Mutations in a helical minibinder directed at a Pseudomonas NTF2 fold immunity protein

A surface that mixes acidic, basic and nonpolar side chains, many of them on loops, poses an awkward chemical problem: a binder must cover the greasy patches without stranding the neighbouring charges away from water. The site considered here, on an NTF2 fold immunity protein domain-containing protein from Pseudomonas, was of this kind. All structures were generated by a model, and all effects on binding were predicted from them rather than measured.

Target sequence: MGLLMSSFCLSTVLVVQGQLKLFTMYSGMGKSSMAKYSETNLSDECVMVLKGFMSDMHDWETECYKKSVENFDDDLHGSDVEEVMRSELLNIFNKYVLKGGRNYDRVENLVCGRHPEYDEESDQIEVVGVGEKGVSVVIKKTKGLASLFRLTLSLTDGVFMIASRELQSGGRWQKTYI

Starting binder, 73 residues: MELEEILEIIRKSNLPEIYQYKIEKLLIDAFDLFDENVIRRYVRILREMKESGTDPEIYRAIRRMLFKLLKEQ

A model of the two together, with the target as the first chain:
Amino acid sequence: MGLLMSSFCLSTVLVVQGQLKLFTMYSGMGKSSMAKYSETNLSDECVMVLKGFMSDMHDWETECYKKSVENFDDDLHGSDVEEVMRSELLNIFNKYVLKGGRNYDRVENLVCGRHPEYDEESDQIEVVGVGEKGVSVVIKKTKGLASLFRLTLSLTDGVFMIASRELQSGGRWQKTYI
Amino acid sequence: MELEEILEIIRKSNLPEIYQYKIEKLLIDAFDLFDENVIRRYVRILREMKESGTDPEIYRAIRRMLFKLLKEQ
Repeated sequence: MGLLMSSFCLSTVLVVQGQLKLFTMYSGMGKSSMAKYSETNLSDECVMVLKGFMSDMHDWETECYKKSVENFDDDLHGSDVEEVMRSELLNIFNKYVLKGGRNYDRVENLVCGRHPEYDEESDQIEVVGVGEKGVSVVIKKTKGLASLFRLTLSLTDGVFMIASRELQSGGRWQKTYI
Repeated sequence: MELEEILEIIRKSNLPEIYQYKIEKLLIDAFDLFDENVIRRYVRILREMKESGTDPEIYRAIRRMLFKLLKEQ
């Protein structure tokens, strides 16, 4: 694999150009992506689901916001772009989010802003519950509003899925959109 | 007026929760980009439209104002 560069890497790599599939920027890049969770009780499977969900949602919201700005007067409402963004969000939710209750309401009413709700690189994550039926983590946003939210992931038949999201407001946890 | 006070006004409004969420995200973006005097106009518009506008009209008016200000920068 031509990716290993030592600790000073940048994009470099050379090689192949054309399009490098390369993760070569350096400065802090030498640590494992799992190091953030190394002192937690989360299983590797749980971490992979949490990171995958946050990454996909971050990418989705970044694109959605860009399109929203381009559709000036009415946001995405009623546009072909809205239907593409909805379909992409539904694909993410089908992969990671339990159906039920209001969990999929954000798919029906797209919401995106300049600061994605999920930013695994900058968000501070703390495990607050681990049990046989699932895991709860508290996430503190460090960009945008310094809000605090809690994700609960359920474990059913060996599969972790996001079951709920709550925002802390007025000293209490209140359900919000995933 | 601090962002938290404005967000509380939105949360106490009669808007459906989904529109509260949408407007909160717009206001957070606006506070990131503009000074307090600009944001105060959003609060006034929200209060005025709460009395007479529909939920989508209120959201669209605030969004339009934000993006108009962004273009003027």

In the starting model, the binder's second helix lay against target loops, its fourth helix reached the region from target Ser68 to Asp75, and its first helix touched target Leu145. Each candidate was made from the template, meaning the best design up to that point. All mutations were in the binder.

Candidate 1 changed Asp29 to Glu and Arg64 to Gly. Our model suggested that the pair severely hindered recognition of the target. Asp29 had rested against target Arg114 and hydrogen-bonded to its backbone, whereas Arg64 had no consistent partner. The candidate could not be placed reliably on the target. A longer acid may have overshot the backbone, or glycine may have loosened the fourth helix. The starting design remained the template.

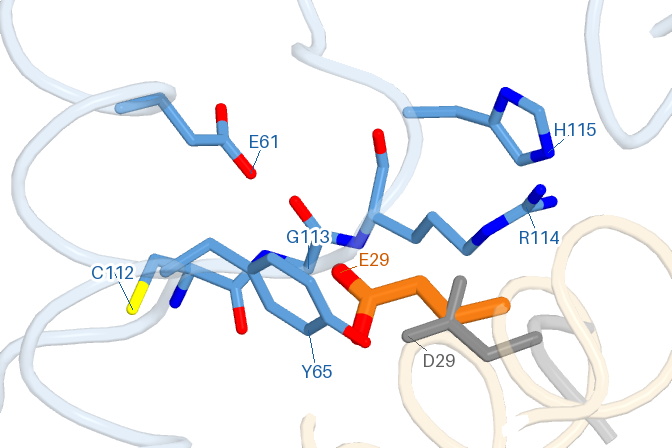
Asp29 to Glu, laid onto the earlier design's pose, with the old side chain gray, the new one orange, and target residues including Glu61, Arg114 and His115 blue. Here and below, any dashes link polar atoms that lie close in one sampled model; the discussion ignores those that don't recur across predictions.

Once Glu4 to Ile and Lys25 to Asn were introduced in candidate 2, the predicted interaction weakened sharply. Glu4 had only grazed target Leu145. Lys25, on the second helix, had formed salt bridges with target Glu61 and Glu117, lain against target Val111 and Cys112, and hydrogen-bonded to the backbone of target His115. Short, neutral asparagine probably could not fill these roles, although its effect was not isolated. No credible binding geometry emerged, and both mutations were dropped.

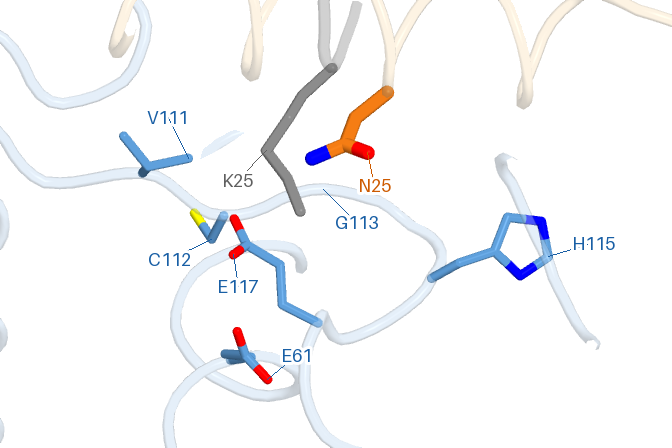
Lys25 to Asn, with target Glu61, Val111, Cys112, His115 and Glu117.

In candidate 3, the changes Asp32 to Glu and Asp55 to Tyr increased the binder's predicted affinity. Glu32, on the second helix, kept the aspartate's salt bridge to target Arg114 and its hydrogen bond and packing with target His115. Position 55, on the fourth helix, had no regular partner before or after, and binder Tyr21 lost its packing against target Glu117. The longer acid may have reached its partners more comfortably, but the contacts did not clearly explain the gain. This candidate became the template.

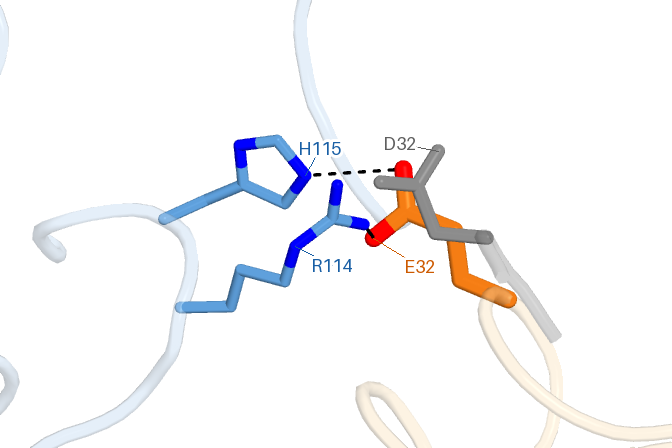
Asp32 to Glu, with target Arg114 and His115.

The computed effect of Tyr21 to Ile with Leu33 to Trp, in candidate 4, was strongly negative. Tyr21 had lain against target Val111 and Tyr177 and hydrogen-bonded to target Glu117, while Leu33, farther along the second helix, had touched target Arg114. The new complex was too uncertain to interpret. Isoleucine lacks both the ring and the hydroxyl of tyrosine, and tryptophan needs more room than leucine, so either could have been responsible. The template was retained.

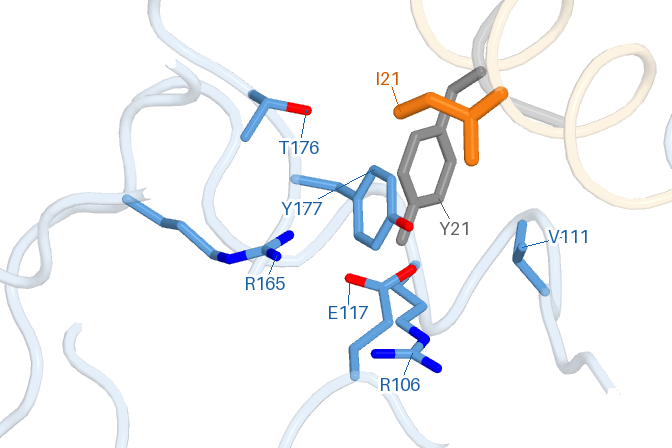
Tyr21 to Ile, among target residues including Val111, Glu117 and Tyr177.

Checked in silico, candidate 5, carrying Ile18 to Asn and Lys25 to Asn, looked like a major downgrade. Ile18, on the second helix, had nestled against target Asn109 and Tyr177, with a backbone hydrogen bond to the latter. The mutations made this nonpolar position polar and removed the charge between target Glu61 and Glu117. No dependable pose was found, and the candidate was discarded. The similar result for candidate 2 cast suspicion on losing Lys25, though that mutation was never made alone.

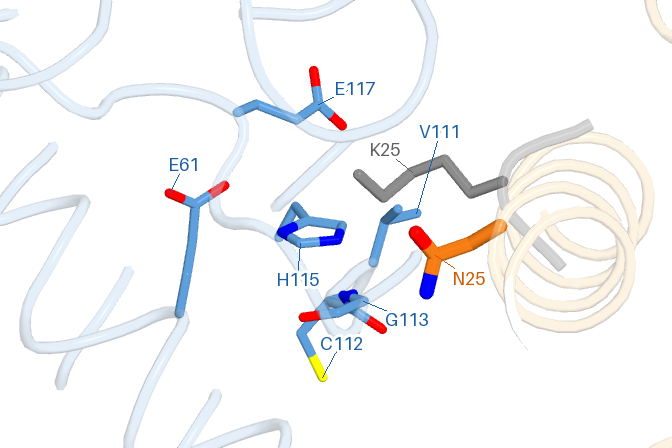
Lys25 to Asn in candidate 5, with target Glu61, Val111, Cys112, His115 and Glu117.

Candidate 6 changed Arg60 to Lys and Arg63 to Gln in the fourth helix, which our model suggested enhanced recognition. Arg63 had hydrogen-bonded to target Ser68 and leaned on target Asp75, whereas Gln63 merely brushed Ser68. Position 60 stayed in marginal contact with target Asp75. Elsewhere, binder Arg64 now met target Phe72 and formed a salt bridge with target Asp75, and binder Lys22 gained a hydrogen bond to the backbone of target Leu110. The benefit may therefore have been indirect, with smaller side chains letting a neighbour engage. Both mutations were carried forward.

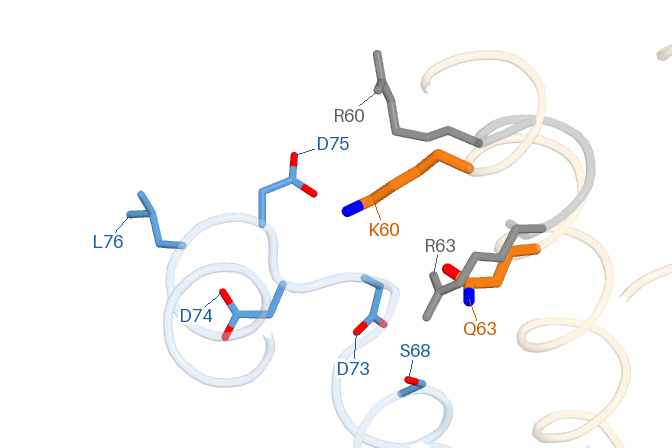
Arg63 to Gln and Arg60 to Lys, with target Ser68 and Asp73 through Leu76.

Once Ile28 to Arg and Ala30 to Asn were introduced into the second helix in candidate 7, the modelled interaction strengthened. Ile28 had simply touched target Leu145. Arg28 kept that contact, reached target Phe149 and formed a salt bridge with target Glu117, while its backbone hydrogen-bonded to that of Leu145. Arginine, a hydrocarbon stem with a charged tip, plausibly suited this nonpolar patch beside an acid. Asn30 skimmed target Arg114, where alanine had made no lasting contact, and its share of the gain was unresolved. In the binder's first helix, Leu3 now met target Leu145 and Arg11 hydrogen-bonded to target Ser169. The candidate became the template.

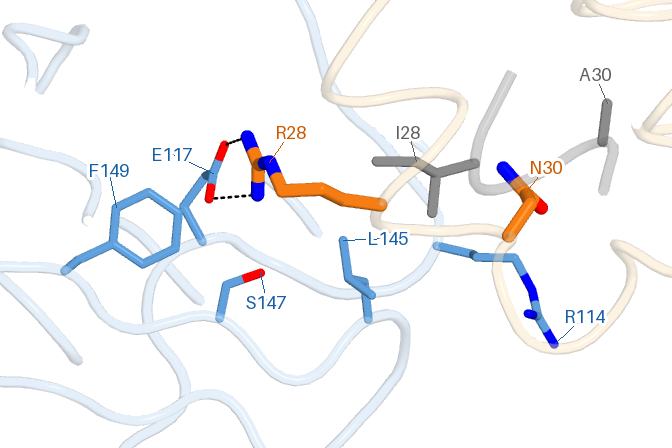
Ile28 to Arg and Ala30 to Asn, with target Arg114, Glu117, Leu145 and Phe149.

In candidate 8, the changes Lys22 to Thr and Glu32 to Leu greatly decreased the expected affinity. Lys22 had bonded to the backbone of target Leu110 and lain against target Val111. Glu32 had paired with target Arg114 and hydrogen-bonded to target His115 and the Gly144 backbone. Threonine lacks lysine's reach and leucine cannot form a salt bridge, so the second helix may have lost its hold in two places. The model settled on no trustworthy arrangement, and the template stood.

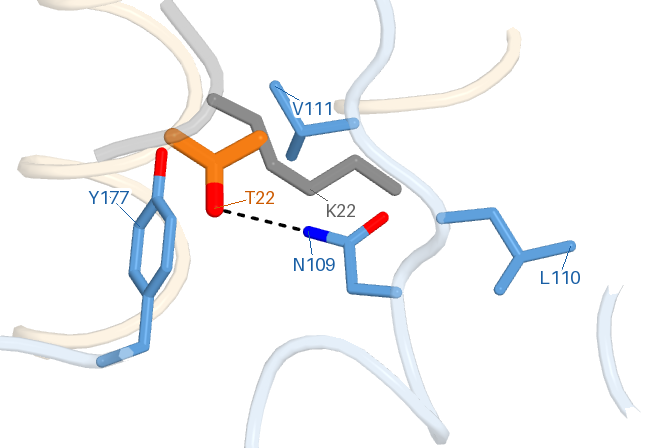
Lys22 to Thr, with target Asn109, Leu110, Val111 and Tyr177.

The predicted effect of Asn30 to Gly alone, in candidate 9, was strongly negative. Only a glancing contact with target Arg114 disappeared locally. Farther away, binder Ile18 lost target Tyr177 and binder Tyr21 lost target Val111, and new contacts, including a hydrogen bond from binder Arg28 to target Tyr177, did not compensate. Glycine makes helices more flexible, which may have let a peripheral mutation disturb the main binding helix. Asn30 was kept.

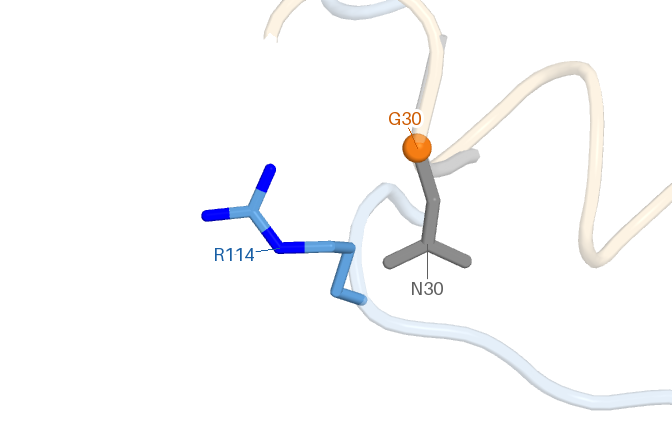
Asn30 to Gly, with target Arg114.

Examined in silico, Phe67 to Val in candidate 10 looked like a downgrade. Phe67 had extended from the fourth helix to target Val69 and Phe72, whereas valine made no stable contact, probably because it was too short. Binder Lys22 and Glu32 also lost hydrogen bonds to the target backbone, although binder Glu4 gained one at target Gly170. The mutation was not adopted.

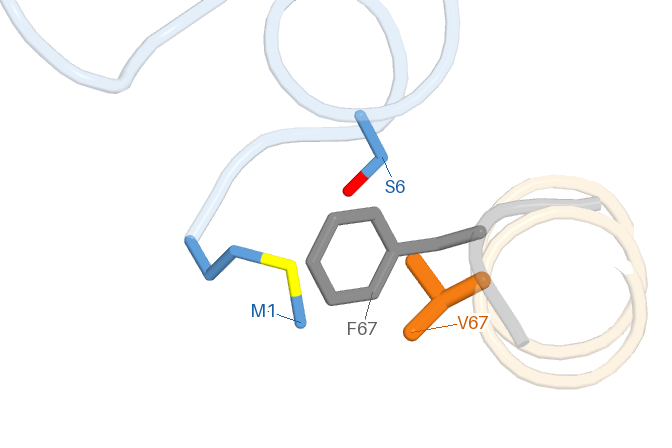
Phe67 to Val, with the old binder laid onto the new pose, and target Met1 and Ser6.

Candidate 11 restored two starting residues, changing Asn30 to Ala and Glu32 to Asp. Our model suggested that this greatly hindered recognition. Ala30 had no regular partner, and Asp32 only rested against target Gly144, without the salt bridge to target Arg114 or the hydrogen bond to target His115. Binder Lys25 also lost its bond to the target backbone. Because aspartate had reached both partners in the starting design, its shortness seemed to matter only in some settings, and a contribution from Ala30 could not be excluded. The template was unchanged.

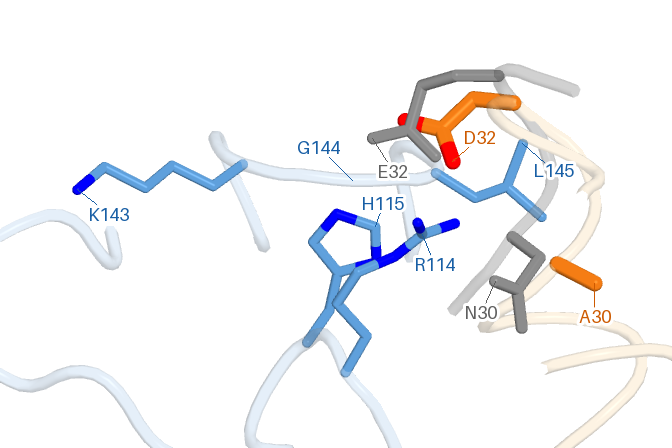
Glu32 to Asp and Asn30 to Ala, with target Arg114, His115 and Lys143 through Leu145.

Once Phe67 to Leu was introduced in candidate 12, the predicted interaction strengthened. Leucine preserved the contacts with target Val69 and Phe72, and binder Asp29 gained a hydrogen bond to the backbone of target His115. Together with the valine result, this implied that the patch needed a nonpolar side chain of sufficient reach, but not an aromatic ring. Leu67 entered the template.

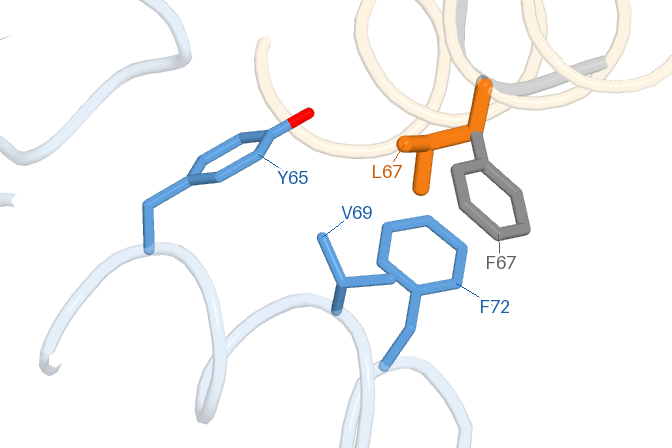
Phe67 to Leu, with the old binder laid onto the new pose, and target Tyr65, Val69 and Phe72.

In candidate 13, the changes Phe31 to Ser and Glu32 to Asp decreased the computed affinity. Both second-helix positions kept their partners, Ser31 touching target Leu145 and Asp32 pairing with target Arg114. The binder shifted, however, and its Lys22 lost the bond to target Leu110 while its Lys25 drew away from target Cys112. Keeping those partners with shorter side chains may have required repositioning. Neither mutation was kept.

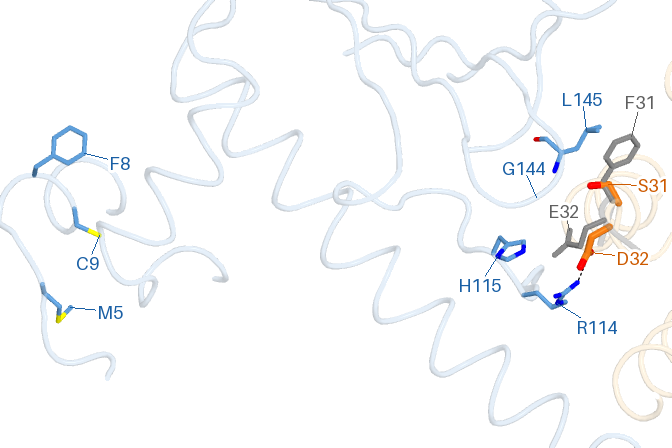
Phe31 to Ser and Glu32 to Asp, among target residues including Phe8, Arg114, His115 and Leu145.

The modelled effect of Phe31 to Ser alone, in candidate 14, was negative. Serine still touched target Leu145 and added a hydrogen bond to its backbone, but binder Lys25 again lost target Cys112. This mutation thus carried a penalty without Asp32, suggesting that a new hydrogen bond did not repay the loss of a large nonpolar surface. The template kept Phe31.

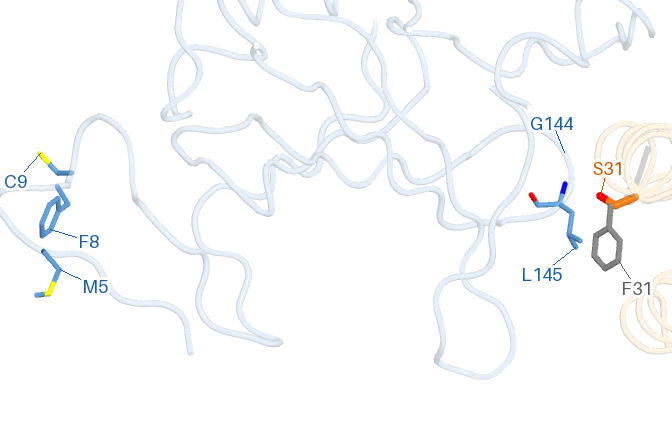
Phe31 to Ser, with target Met5, Phe8, Cys9, Gly144 and Leu145.

Assessed in silico, Arg11 to Ile in candidate 15 looked like a step down. The first helix lost its hydrogen bond to target Ser169, and isoleucine only skirted that residue and target Gln174. As in candidate 9, binder Ile18 and Tyr21 parted from target Tyr177 and Val111, respectively. The long polar arginine may have helped to hold the binder in register, and it was retained.

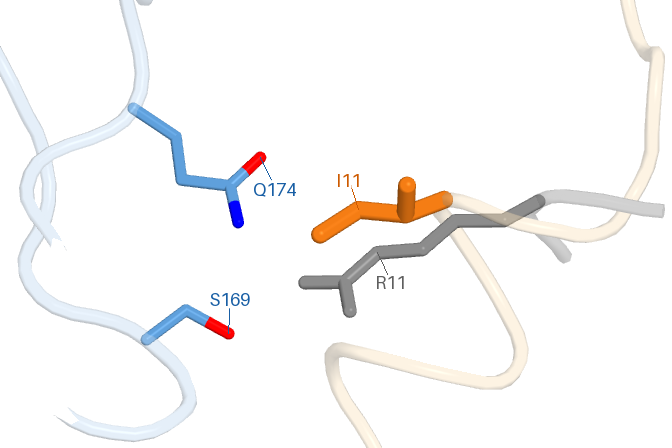
Arg11 to Ile, with target Ser169 and Gln174.

The best design overall was candidate 12, which carried Ile28 to Arg, Ala30 to Asn, Asp32 to Glu, Asp55 to Tyr, Arg60 to Lys, Arg63 to Gln and Phe67 to Leu. It was predicted to bind far better than the starting design, and its interface was modelled with confidence.

Final binder sequence: MELEEILEIIRKSNLPEIYQYKIEKLLRDNFELFDENVIRRYVRILREMKESGTYPEIYKAIQRMLLKLLKEQ

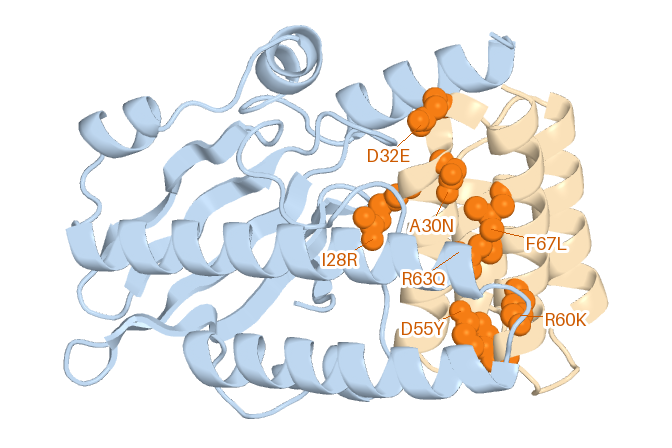
The whole final complex, with the target pale blue, the binder pale orange, and side chains that differ from the start as orange spheres.

The predictions favored a binder whose second helix carried most of the interface and complemented the target's charges. This meant long basic side chains at binder positions 25 and 28, both reaching target Glu117 and the former also Glu61, and an acid at position 32, preferably glutamate, facing target Arg114. Around these, binder Ile18 and Tyr21 covered target Tyr177, binder Phe31 offered nonpolar bulk to target Leu145, and binder Lys22 and Asp29 hydrogen-bonded to the target's loop backbone. On the flanks, the favored binder had a long polar residue at position 11 near target Ser169, leucine at position 67 against target Val69 and Phe72, and its Lys60, Gln63 and Arg64 around that same phenylalanine, with Lys60 finally supplying the salt bridge to target Asp75.

Single mutations argued against glycine at binder position 30, serine at 31, valine at 67 and isoleucine at 11. Paired mutations argued, less specifically, against removing the charges at 22, 25 and 32, replacing Ile18 with asparagine or Tyr21 with isoleucine, and lengthening Asp29. Overall, the predictions favored an intact second helix with side chains long enough to cover nonpolar surface while reaching the charges beside it.